Q: What chemical problem does this site pose?

A: The target, an ORF6C domain-containing protein from Bacilli, presents a mostly helical surface where lysines and an arginine surround exposed aromatic rings. A binder has to cover those rings while accommodating the positive charges beside them. Every effect on binding described here is a prediction drawn from modelled structures, with nothing measured.

Q: These are the two chains.

Target: VPLTLDQQIAAIATGYGSVKEELVEVKDQVADLTNRFGLPSNKAKVLQKKVASNVYMFTGGKASNAHKKIGNKVFREFYKDLNNRFDVVKYSDIPLSRYDEALEYLEMWQPAFNTTLEIRSLNSQTSFEFEPS

Starting binder, an 82-residue minibinder: SEEESESSSEALREMYEWAQEFARSVIAEAAEDGGDDDDIEALVQYVQSMAWDWAEDNNFGEDTFDDLDELIDELLEEFRAQ

Computed backbone of the complex, before any changes:
């Protein structure tokens, strides 16, 4: 007995649903793999350069008194906040799918308030000799 | 001259030796300061940033950057396995 039109339509719909389920499963597997593999080296380098550039900006540059004294502290704060924000052990483990999000985060990041005050204090010691009285 | 040897083999070896000693020093200091694992990881990433700056200043390519990152990460793993 041949299938009715309704039975043929139901069989096609079932087959479509099976392919859709398989696509979701493949998509989940791809997402799991990209979360296990970190950034490629060229993108990791871009993040590293942006972190360094921001730290130099906050401290007043590599030659500044603040950078010489506490530059490592500012780098430590930045990377720690970045790693925690993206729930990774190290920035190179940030999933490629979240790379653009990480770039936006770097642009908004600032040192802790007390660290900012320490930077200003250390750099004012150098500038203070310039002022009369 | 003291500006540097342009022999890429010699400069590369000196860079790796510097990175190893600097990384070991930073990791040990962070652990002695009572820093948690997140603090130590952040300081290792600082060391990697400094190594990349040095390599870029000497016109080494991305393969060198990857090698430096792996070297420094391996040093951290060895430290934690103690």
């Amino acid at each position: 007995v041949p299938l009715t039109l309704d039975q043929q339509i139901a069989a096609i719909a079932t087959g479509y649903g099976s392919v859709k389920e398989e696509l979701v499963e493949v998509k989940d597997q791809v997402a799991d793999l990209t979360n296990r593999f970190g950034l490629p080296s060229n993108k990791a380098k871009v993040l590293q350069k942006k972190v360094a550039s921001n730290v130099y900006m906050f401290t007043g540059g590599k030659a500044s008194n603040a950078h010489k004294k506490i530059g490592n502290k500012v780098f430590r704060e930045f990377y720690k906040d970045l790693n925690n924000r993206f729930d990774v052990v190290k920035y190179s483990d940030i999933p490629l799918s979240r790379y653009d999000e990480a770039l936006e985060y770097l642009e908004m990041w600032q040192p802790a308030f007390n660290t900012t005050l320490e930077i200003r204090s250390l750099n004012s010691q150098t500038s203070f000799e310039f002022e009369p009285s | 001259s003291e500006e540097e040897s342009e022999s890429s083999s010699e400069a590369l070896r000196e860079m790796y030796e510097w990175a190893q000693e600097f990384a070991r020093s930073v990791i040990a200091e962070a652990a002695e300061d009572g820093g948690d694992d997140d603090d130590i990881e952040a300081l290792v990433q600082y060391v990697q940033s400094m190594a990349w700056d040095w390599a870029e200043d000497n016109n080494f390519g991305e393969d060198t950057f990857d090698d430096l990152d792996e070297l420094i990460d391996e040093l951290l793993e060895e430290f934690r396995a103690q």

With that design as the template, what does Ala30→Val do in round 1?

A: Ala30, in the binder's first helix, has no steady contact with the target. With valine, predicted affinity is much lower. The variant cannot be placed reliably on the target, and the contacts don't explain why.

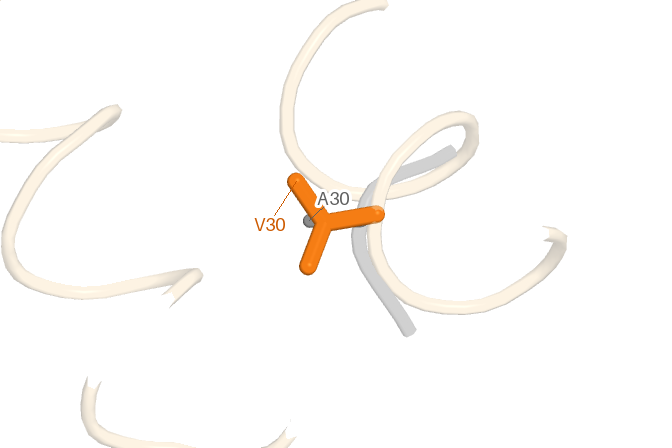
Ala30→Val, with the old side chain gray and the new one orange; target residues, blue in these close-ups, are too distant to appear. Here and below, any dashes link polar atoms that lie close in one sampled model; some don't hold up in repeat predictions, and the text doesn't count them.

Q: And Gln45→Asn in round 2?

A: Gln45, in the binder's second helix, lies against the target's Tyr79, Lys90 and Tyr91 and hydrogen-bonds to the Tyr91 backbone. The swap makes a far poorer predicted binder, with an uncertain placement. Asparagine keeps the amide but is one carbon shorter, so it probably cannot reach that backbone.

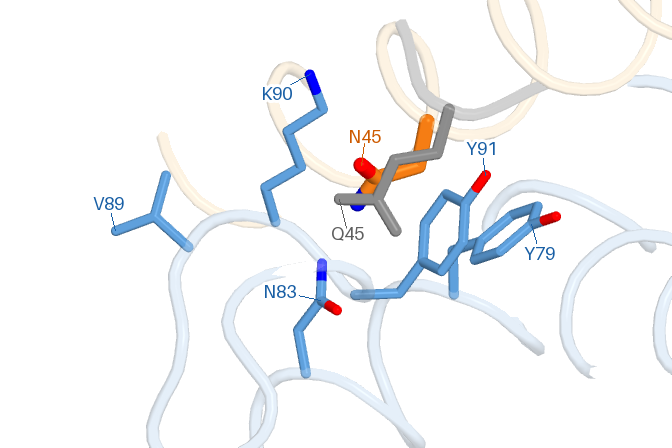
Gln45→Asn beside the target's Tyr79, Lys90 and Tyr91.

Q: Round 3 brings Asp39→Glu/Met50→Phe/Glu62→Leu. What happens?

A: In the second helix, Asp39 touches the target's Arg76 and forms a salt bridge with its Lys80, while Met50 meets its Phe75. The binder's loop residue Glu62 has no lasting contact. Predicted affinity is much lower, and no dependable complex emerges. Larger side chains at 39 and 50 may crowd the interface, but the three effects cannot be separated.

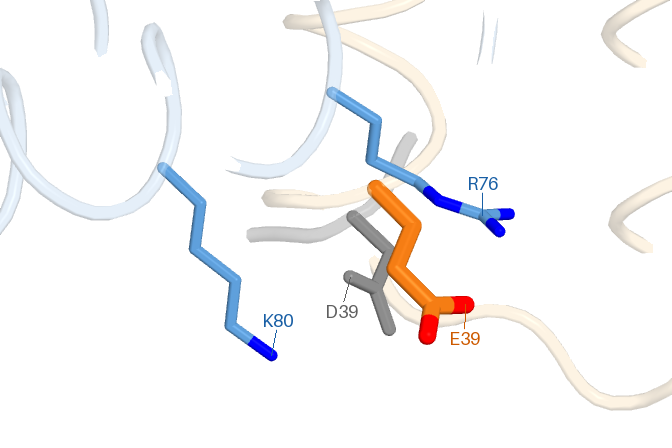
Asp39→Glu near the target's Arg76 and Lys80, with the variant laid onto the template's pose.

Q: What about Asp53→Gln/Asp66→Phe in round 4?

A: The binder's Asp53 hydrogen-bonds to the target's Tyr56 and pairs with its Lys62. Asp66, in a binder loop, grazes the target's Ser41. This is a poorer predicted binder, and its position is unresolved. Removing two negative charges plausibly weakens attraction to this lysine-rich surface.

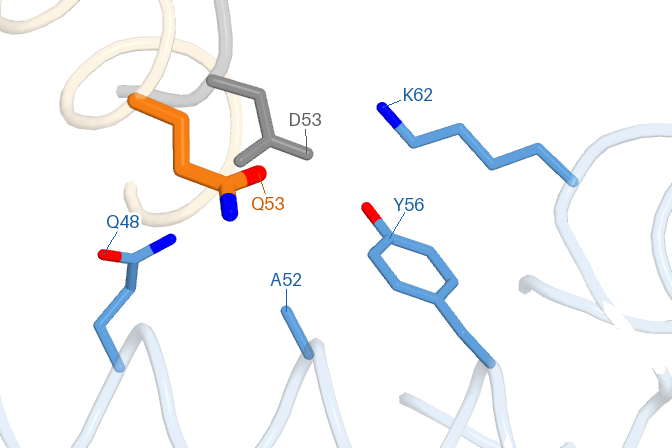
Asp53→Gln with the target's Gln48, Tyr56 and Lys62.

Q: How does round 5 go, with Gln45→Phe/Ser49→Gln/Asp66→Leu?

A: The binder's Gln45 and Asp66 sit as before, and its Ser49, in the second helix, hydrogen-bonds to the target's Gln48 and Tyr79. Predicted affinity comes out far lower, without a trustworthy placement. Phenylalanine cannot make glutamine's hydrogen bond, and position 49 may lack room for a longer side chain, though neither is tested alone.

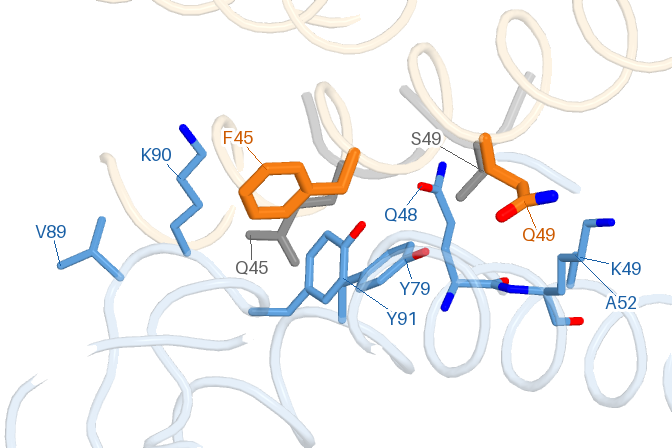
Gln45→Phe/Ser49→Gln among the target's Gln48, Tyr79, Lys90 and Tyr91.

Q: What follows from Asp38→Gly in round 6?

A: Asp38, near the start of the binder's second helix, only brushes the target's Lys80 and Asn84. Predicted affinity is higher, and this variant becomes the template. Gly38 keeps just a faint contact with Lys80, so no new interaction accounts for the gain. Glycine may ease the turn into the helix, or relieve repulsion within a run of aspartates.

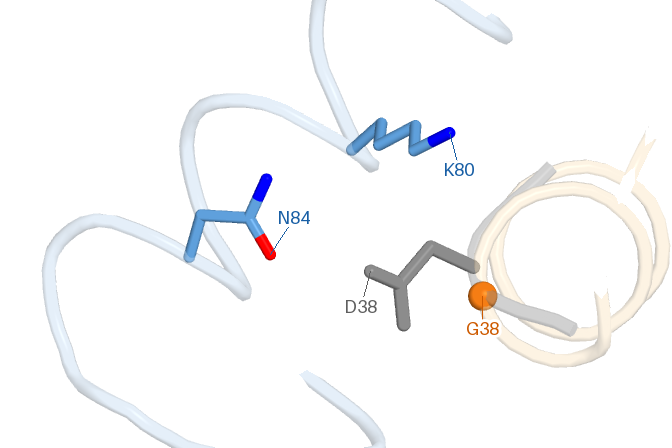
Asp38→Gly near the target's Lys80 and Asn84.

Q: Round 7 combines Ser25→Thr/Ala30→Val/Ser49→Gly. How does it fare?

A: Ser25 and Ala30, in the binder's first helix, make no steady target contact, while Ser49 touches the target's Gln48 and hydrogen-bonds to it and to Tyr79. The result is a much better predicted binder, and all three swaps enter the template.

Thr25 stays clear of the target, Val30 skims its Arg76, and Gly49 skims its Gln48. The binder's Asp69 gains a salt bridge to the target's Lys90, while Met50 leaves the target's Phe75. Losing the serine side chain may let the helix settle differently, but no single swap can take the credit. Val30 was strongly unfavorable alone in round 1, so its effect appears to depend on context.

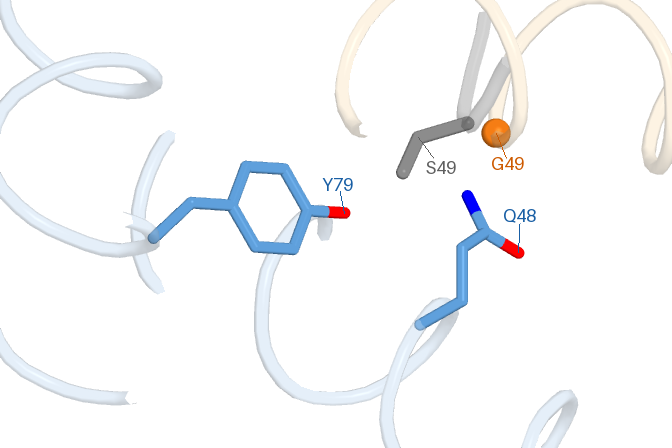
Ser49→Gly facing the target's Gln48 and Tyr79.

Q: What does Tyr46→Arg do in round 8?

A: Tyr46, midway along the binder's second helix, rests on the target's Asn72, Phe75 and Tyr79. Arginine gives lower predicted affinity. It still reaches both rings but loses Asn72. A flexible, positive side chain probably suits this aromatic patch less well than a ring, especially with basic residues nearby.

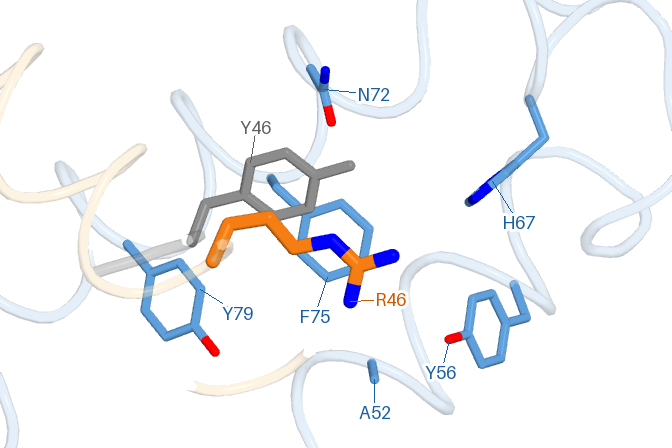
Tyr46→Arg with the target's Asn72, Phe75 and Tyr79.

Q: And Leu43→Thr/Asp66→Thr in round 9?

A: The binder's Leu43, in the second helix, leans on the target's Arg76, and Asp66 now hydrogen-bonds to the target's Ser41. The pair yields a poorer predicted binder. Thr43 hardly reaches Arg76, Thr66 has no steady partner, and the binder's Asp33 and Asp39 lose their salt bridges to Arg76. Leucine may help hold that arginine by covering its hydrocarbon stem, though the lost hydrogen bond could also matter.

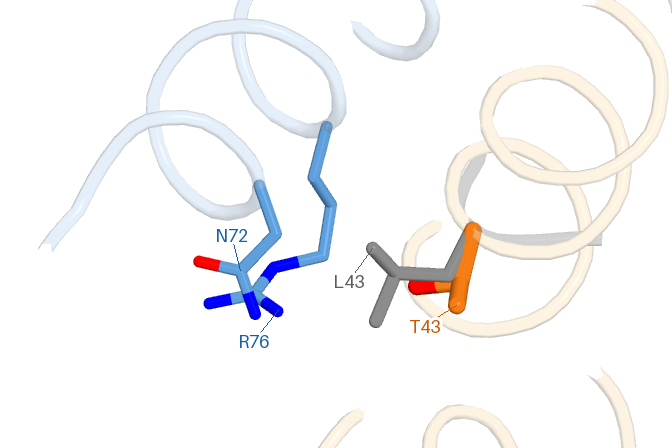
Leu43→Thr near the target's Asn72 and Arg76.

Q: What comes of Tyr46→Ile/Asp69→Tyr in round 10?

A: The binder's Tyr46 covers the aromatic patch. Asp69, in its third helix, pairs with the target's Lys90 and hydrogen-bonds to that residue and Ser92. Predicted affinity is far lower, and the modelled arrangement is unreliable. Giving up both a ring and a charge pair likely loosens two separate footholds.

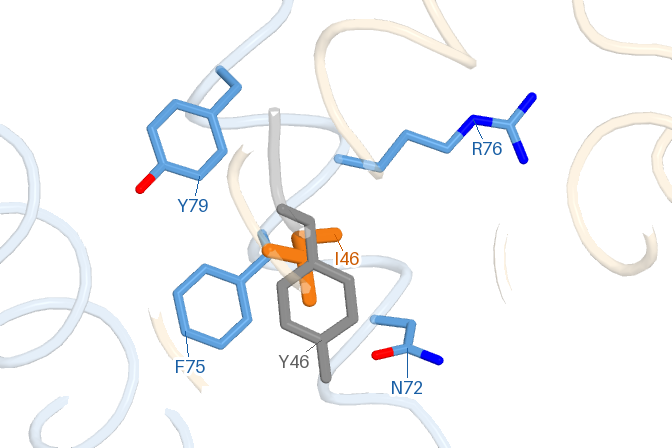
Tyr46→Ile beside the target's Asn72, Phe75, Arg76 and Tyr79.

Q: Round 11 has Trp52→Glu/Arg80→Val. What is the result?

A: Trp52, in the binder's second helix, spreads over the target's Ala44, Lys45 and Gln48. Arg80, in its third helix, just grazes the target's Val89. This variant is a much poorer predicted binder. Glu52 makes only slight contact with Lys45, and Val80 has no steady contact. The binder's Phe22 picks up the target's Asn72, but the bridge from Asp69 to the target's Lys90 disappears. The likeliest cost is tryptophan's broad surface, which a complementary charge seems unable to replace.

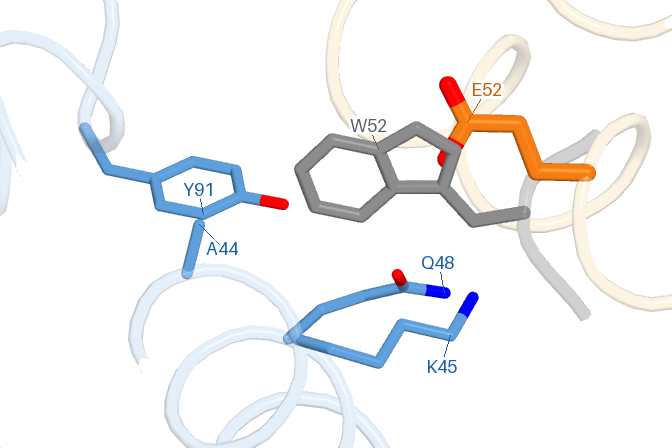
Trp52→Glu with the target's Ala44, Lys45, Gln48 and Tyr91.

Q: How about Ala51→Leu/Gly61→Pro in round 12?

A: Neither Ala51, in the binder's second helix, nor Gly61, in the following loop, has a steady target contact. Predicted affinity is higher, so both swaps join the template. The new residues also stay off the target. Elsewhere, the binder's Val26 comes against the target's Arg76, while Asp33 and Asp39 lose their bridges to it. Leucine may improve internal packing and proline may stiffen the loop, but the contacts alone don't explain the gain.

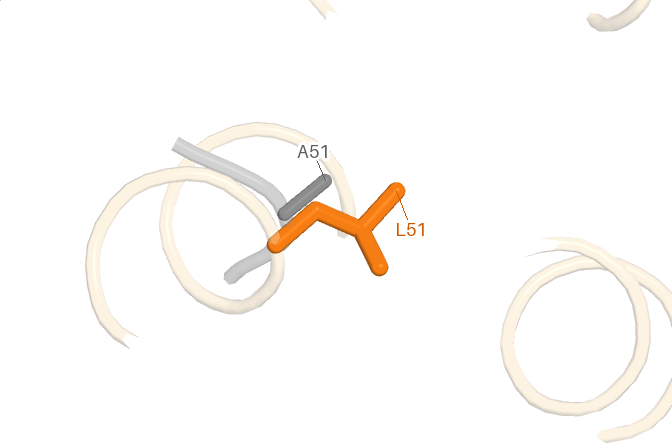
Ala51→Leu, with no target residue close enough to be drawn.

Q: What does round 13 show for Asp39→Tyr/Glu56→Lys?

A: The binder's Asp39 pairs with the target's Lys80, and Glu56, farther along the same helix, pairs with its Lys49. Predicted affinity is much lower, with no settled placement. Both swaps remove salt-bridge partners, and the new lysine probably repels Lys49 as well.

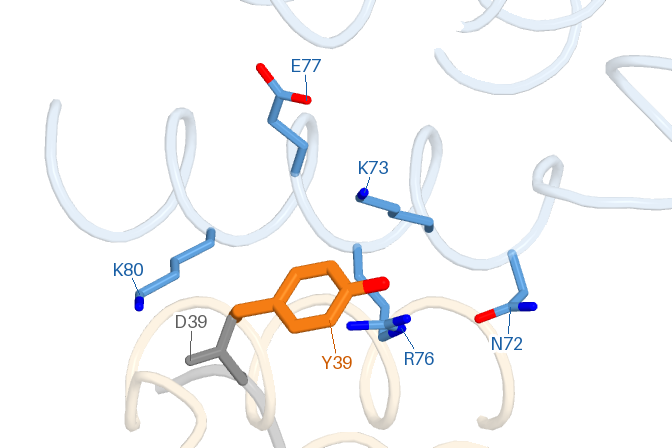
Asp39→Tyr near the target's Arg76 and Lys80, with the variant laid onto the template's pose.

Q: And Leu43→Ser/Tyr46→His/Asp66→Val in round 14?

A: The binder's Leu43 meets the target's Arg76, Tyr46 covers the aromatic patch, and Asp66 engages the target's Ser41 and Lys45. Together the swaps make a far poorer predicted binder.

His46 keeps all three of tyrosine's partners and adds a hydrogen bond to the target's Asn72. However, Ser43 and Val66 only brush the target, the binder's Val26 leaves Arg76, and its Glu62 loses a backbone hydrogen bond with Lys45. Those losses may outweigh the new bond, and histidine's own effect remains unclear.

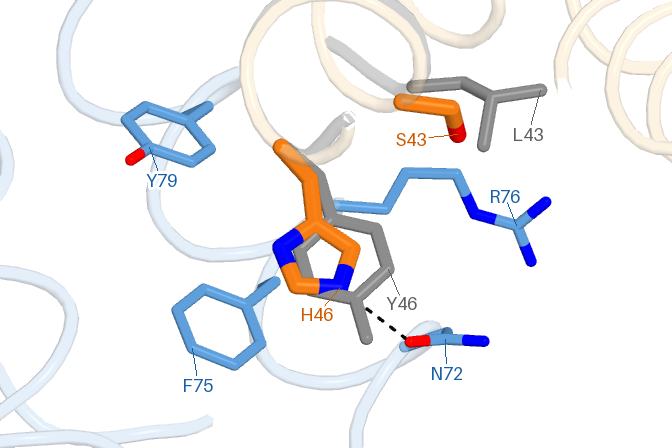
Tyr46→His/Leu43→Ser against the target's Asn72, Phe75, Arg76 and Tyr79.

Q: Round 15 tests Glu41→Lys/Gly49→Asp/Glu56→Lys. Where does that lead?

A: Along the binder's second helix, Glu41 touches the target's Val89, Gly49 lightly meets its Gln48, and Glu56 pairs with its Lys49. Predicted affinity is far lower, and the binding position is in doubt. Two charge reversals likely oppose the basic surface, while aspartate may be too bulky at 49.

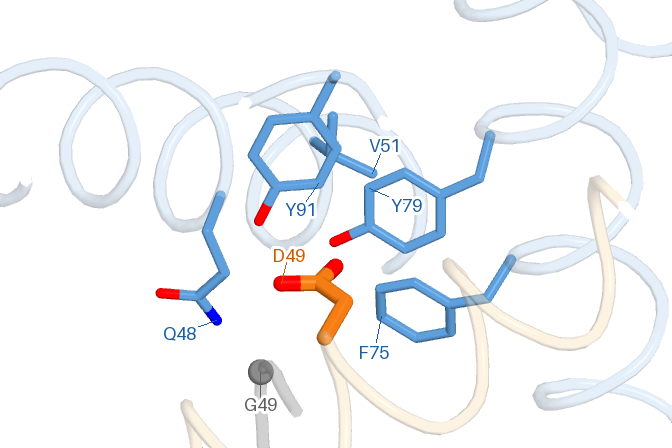
Gly49→Asp near the target's Gln48, Tyr79 and Tyr91, with the variant laid onto the template's pose.

Q: What happens with Ala42→Arg/Leu43→Phe/Gln45→Met in round 16?

A: The binder's Ala42 nestles among the target's Arg76, Tyr79 and Lys80, with Leu43 also on Arg76. Gln45 now hydrogen-bonds to the target's Asn83 as well as its Tyr91 backbone. The outcome is a much poorer predicted binder that cannot be docked with certainty. Arginine probably crowds a tight, positive spot and methionine lacks the amide, though their shares, and phenylalanine's, are unknown.

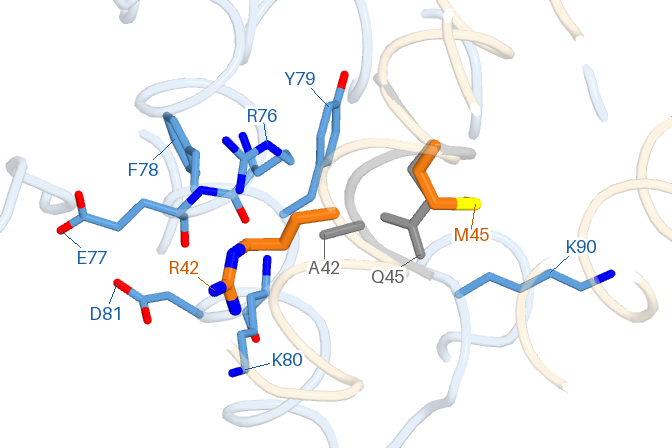
Gln45→Met/Ala42→Arg near the target's Arg76, Tyr79, Lys80 and Lys90, with the variant laid onto the template's pose.

Q: And round 17, Glu41→Gln/Leu43→Ser?

A: The binder's Glu41 lies on the target's Val89, and Leu43 on its Arg76. Predicted affinity ends up much lower. Gln41 keeps Val89, and Ser43 both touches Arg76 and hydrogen-bonds to it. The binder's Asp69 and Asp73 even gain contacts around the target's Lys90, although Val26 again leaves Arg76. Added polar contacts may not repay the loss of nonpolar cover and a negative charge.

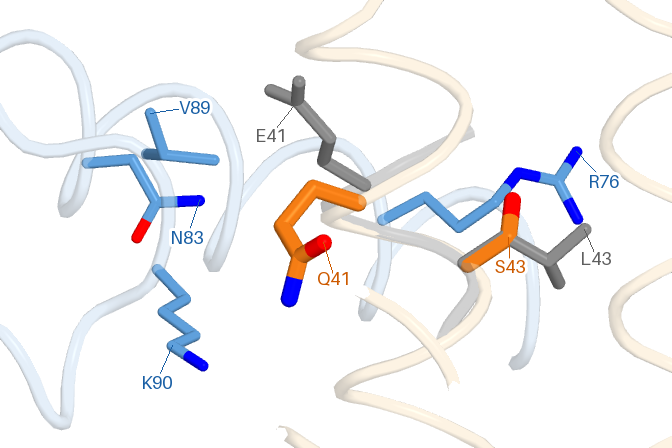
Glu41→Gln/Leu43→Ser with the target's Arg76, Asn83, Val89 and Lys90.

Q: Which design comes out best overall?

A: The template from round 12, carrying Ser25→Thr/Ala30→Val/Asp38→Gly/Ser49→Gly/Ala51→Leu/Gly61→Pro. It is a far better predicted binder than the start, and its interface is modelled with confidence.

Its sequence is: SEEESESSSEALREMYEWAQEFARTVIAEVAEDGGDDGDIEALVQYVQGMLWDWAEDNNFPEDTFDDLDELIDELLEEFRAQ

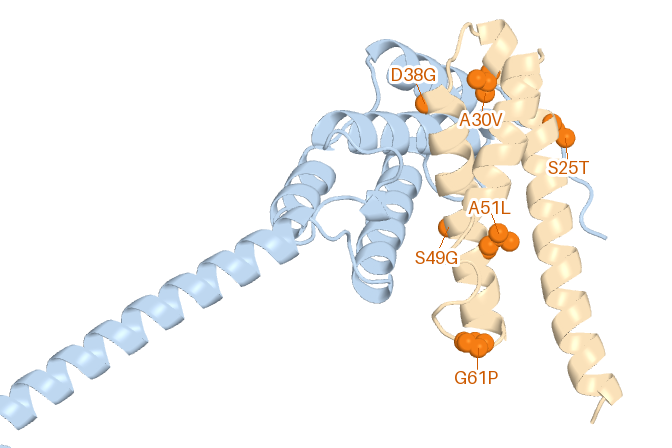
The final complex, with the target pale blue, the binder pale orange and the side chains that differ from the start as orange spheres.

Q: So what does this target want from a binder?

A: The predictions favor keeping the contact face of the binder's second helix. That means a small Ala42 against the target's Tyr79, a nonpolar Leu43 joining Val26 on the target's Arg76, and a Gln45 long enough to hydrogen-bond to the target's Asn83 and Tyr91 backbone. It also means an aromatic Tyr46 on the target's Phe75 and Tyr79, little bulk at 49, and a broad Trp52 over the target's Ala44, Lys45, Gln48 and Tyr91.

Around that face they favor acids: the binder's Asp36 and Asp39 for the target's Lys80, Asp53 and Glu56 for Lys49, Asp66 for Lys45, and Asp69 for Lys90, with Glu41 kept beside Val89.

The support is most direct at binder positions 45 and 46, where swaps appear alone; much of the rest is inferred from combinations. The predicted gains come from changing residues with little target contact or, in company, trimming position 49. The predictions argue against adding positive charge to this face, enlarging its tightly seated residues, or trading broad nonpolar contacts for small polar side chains.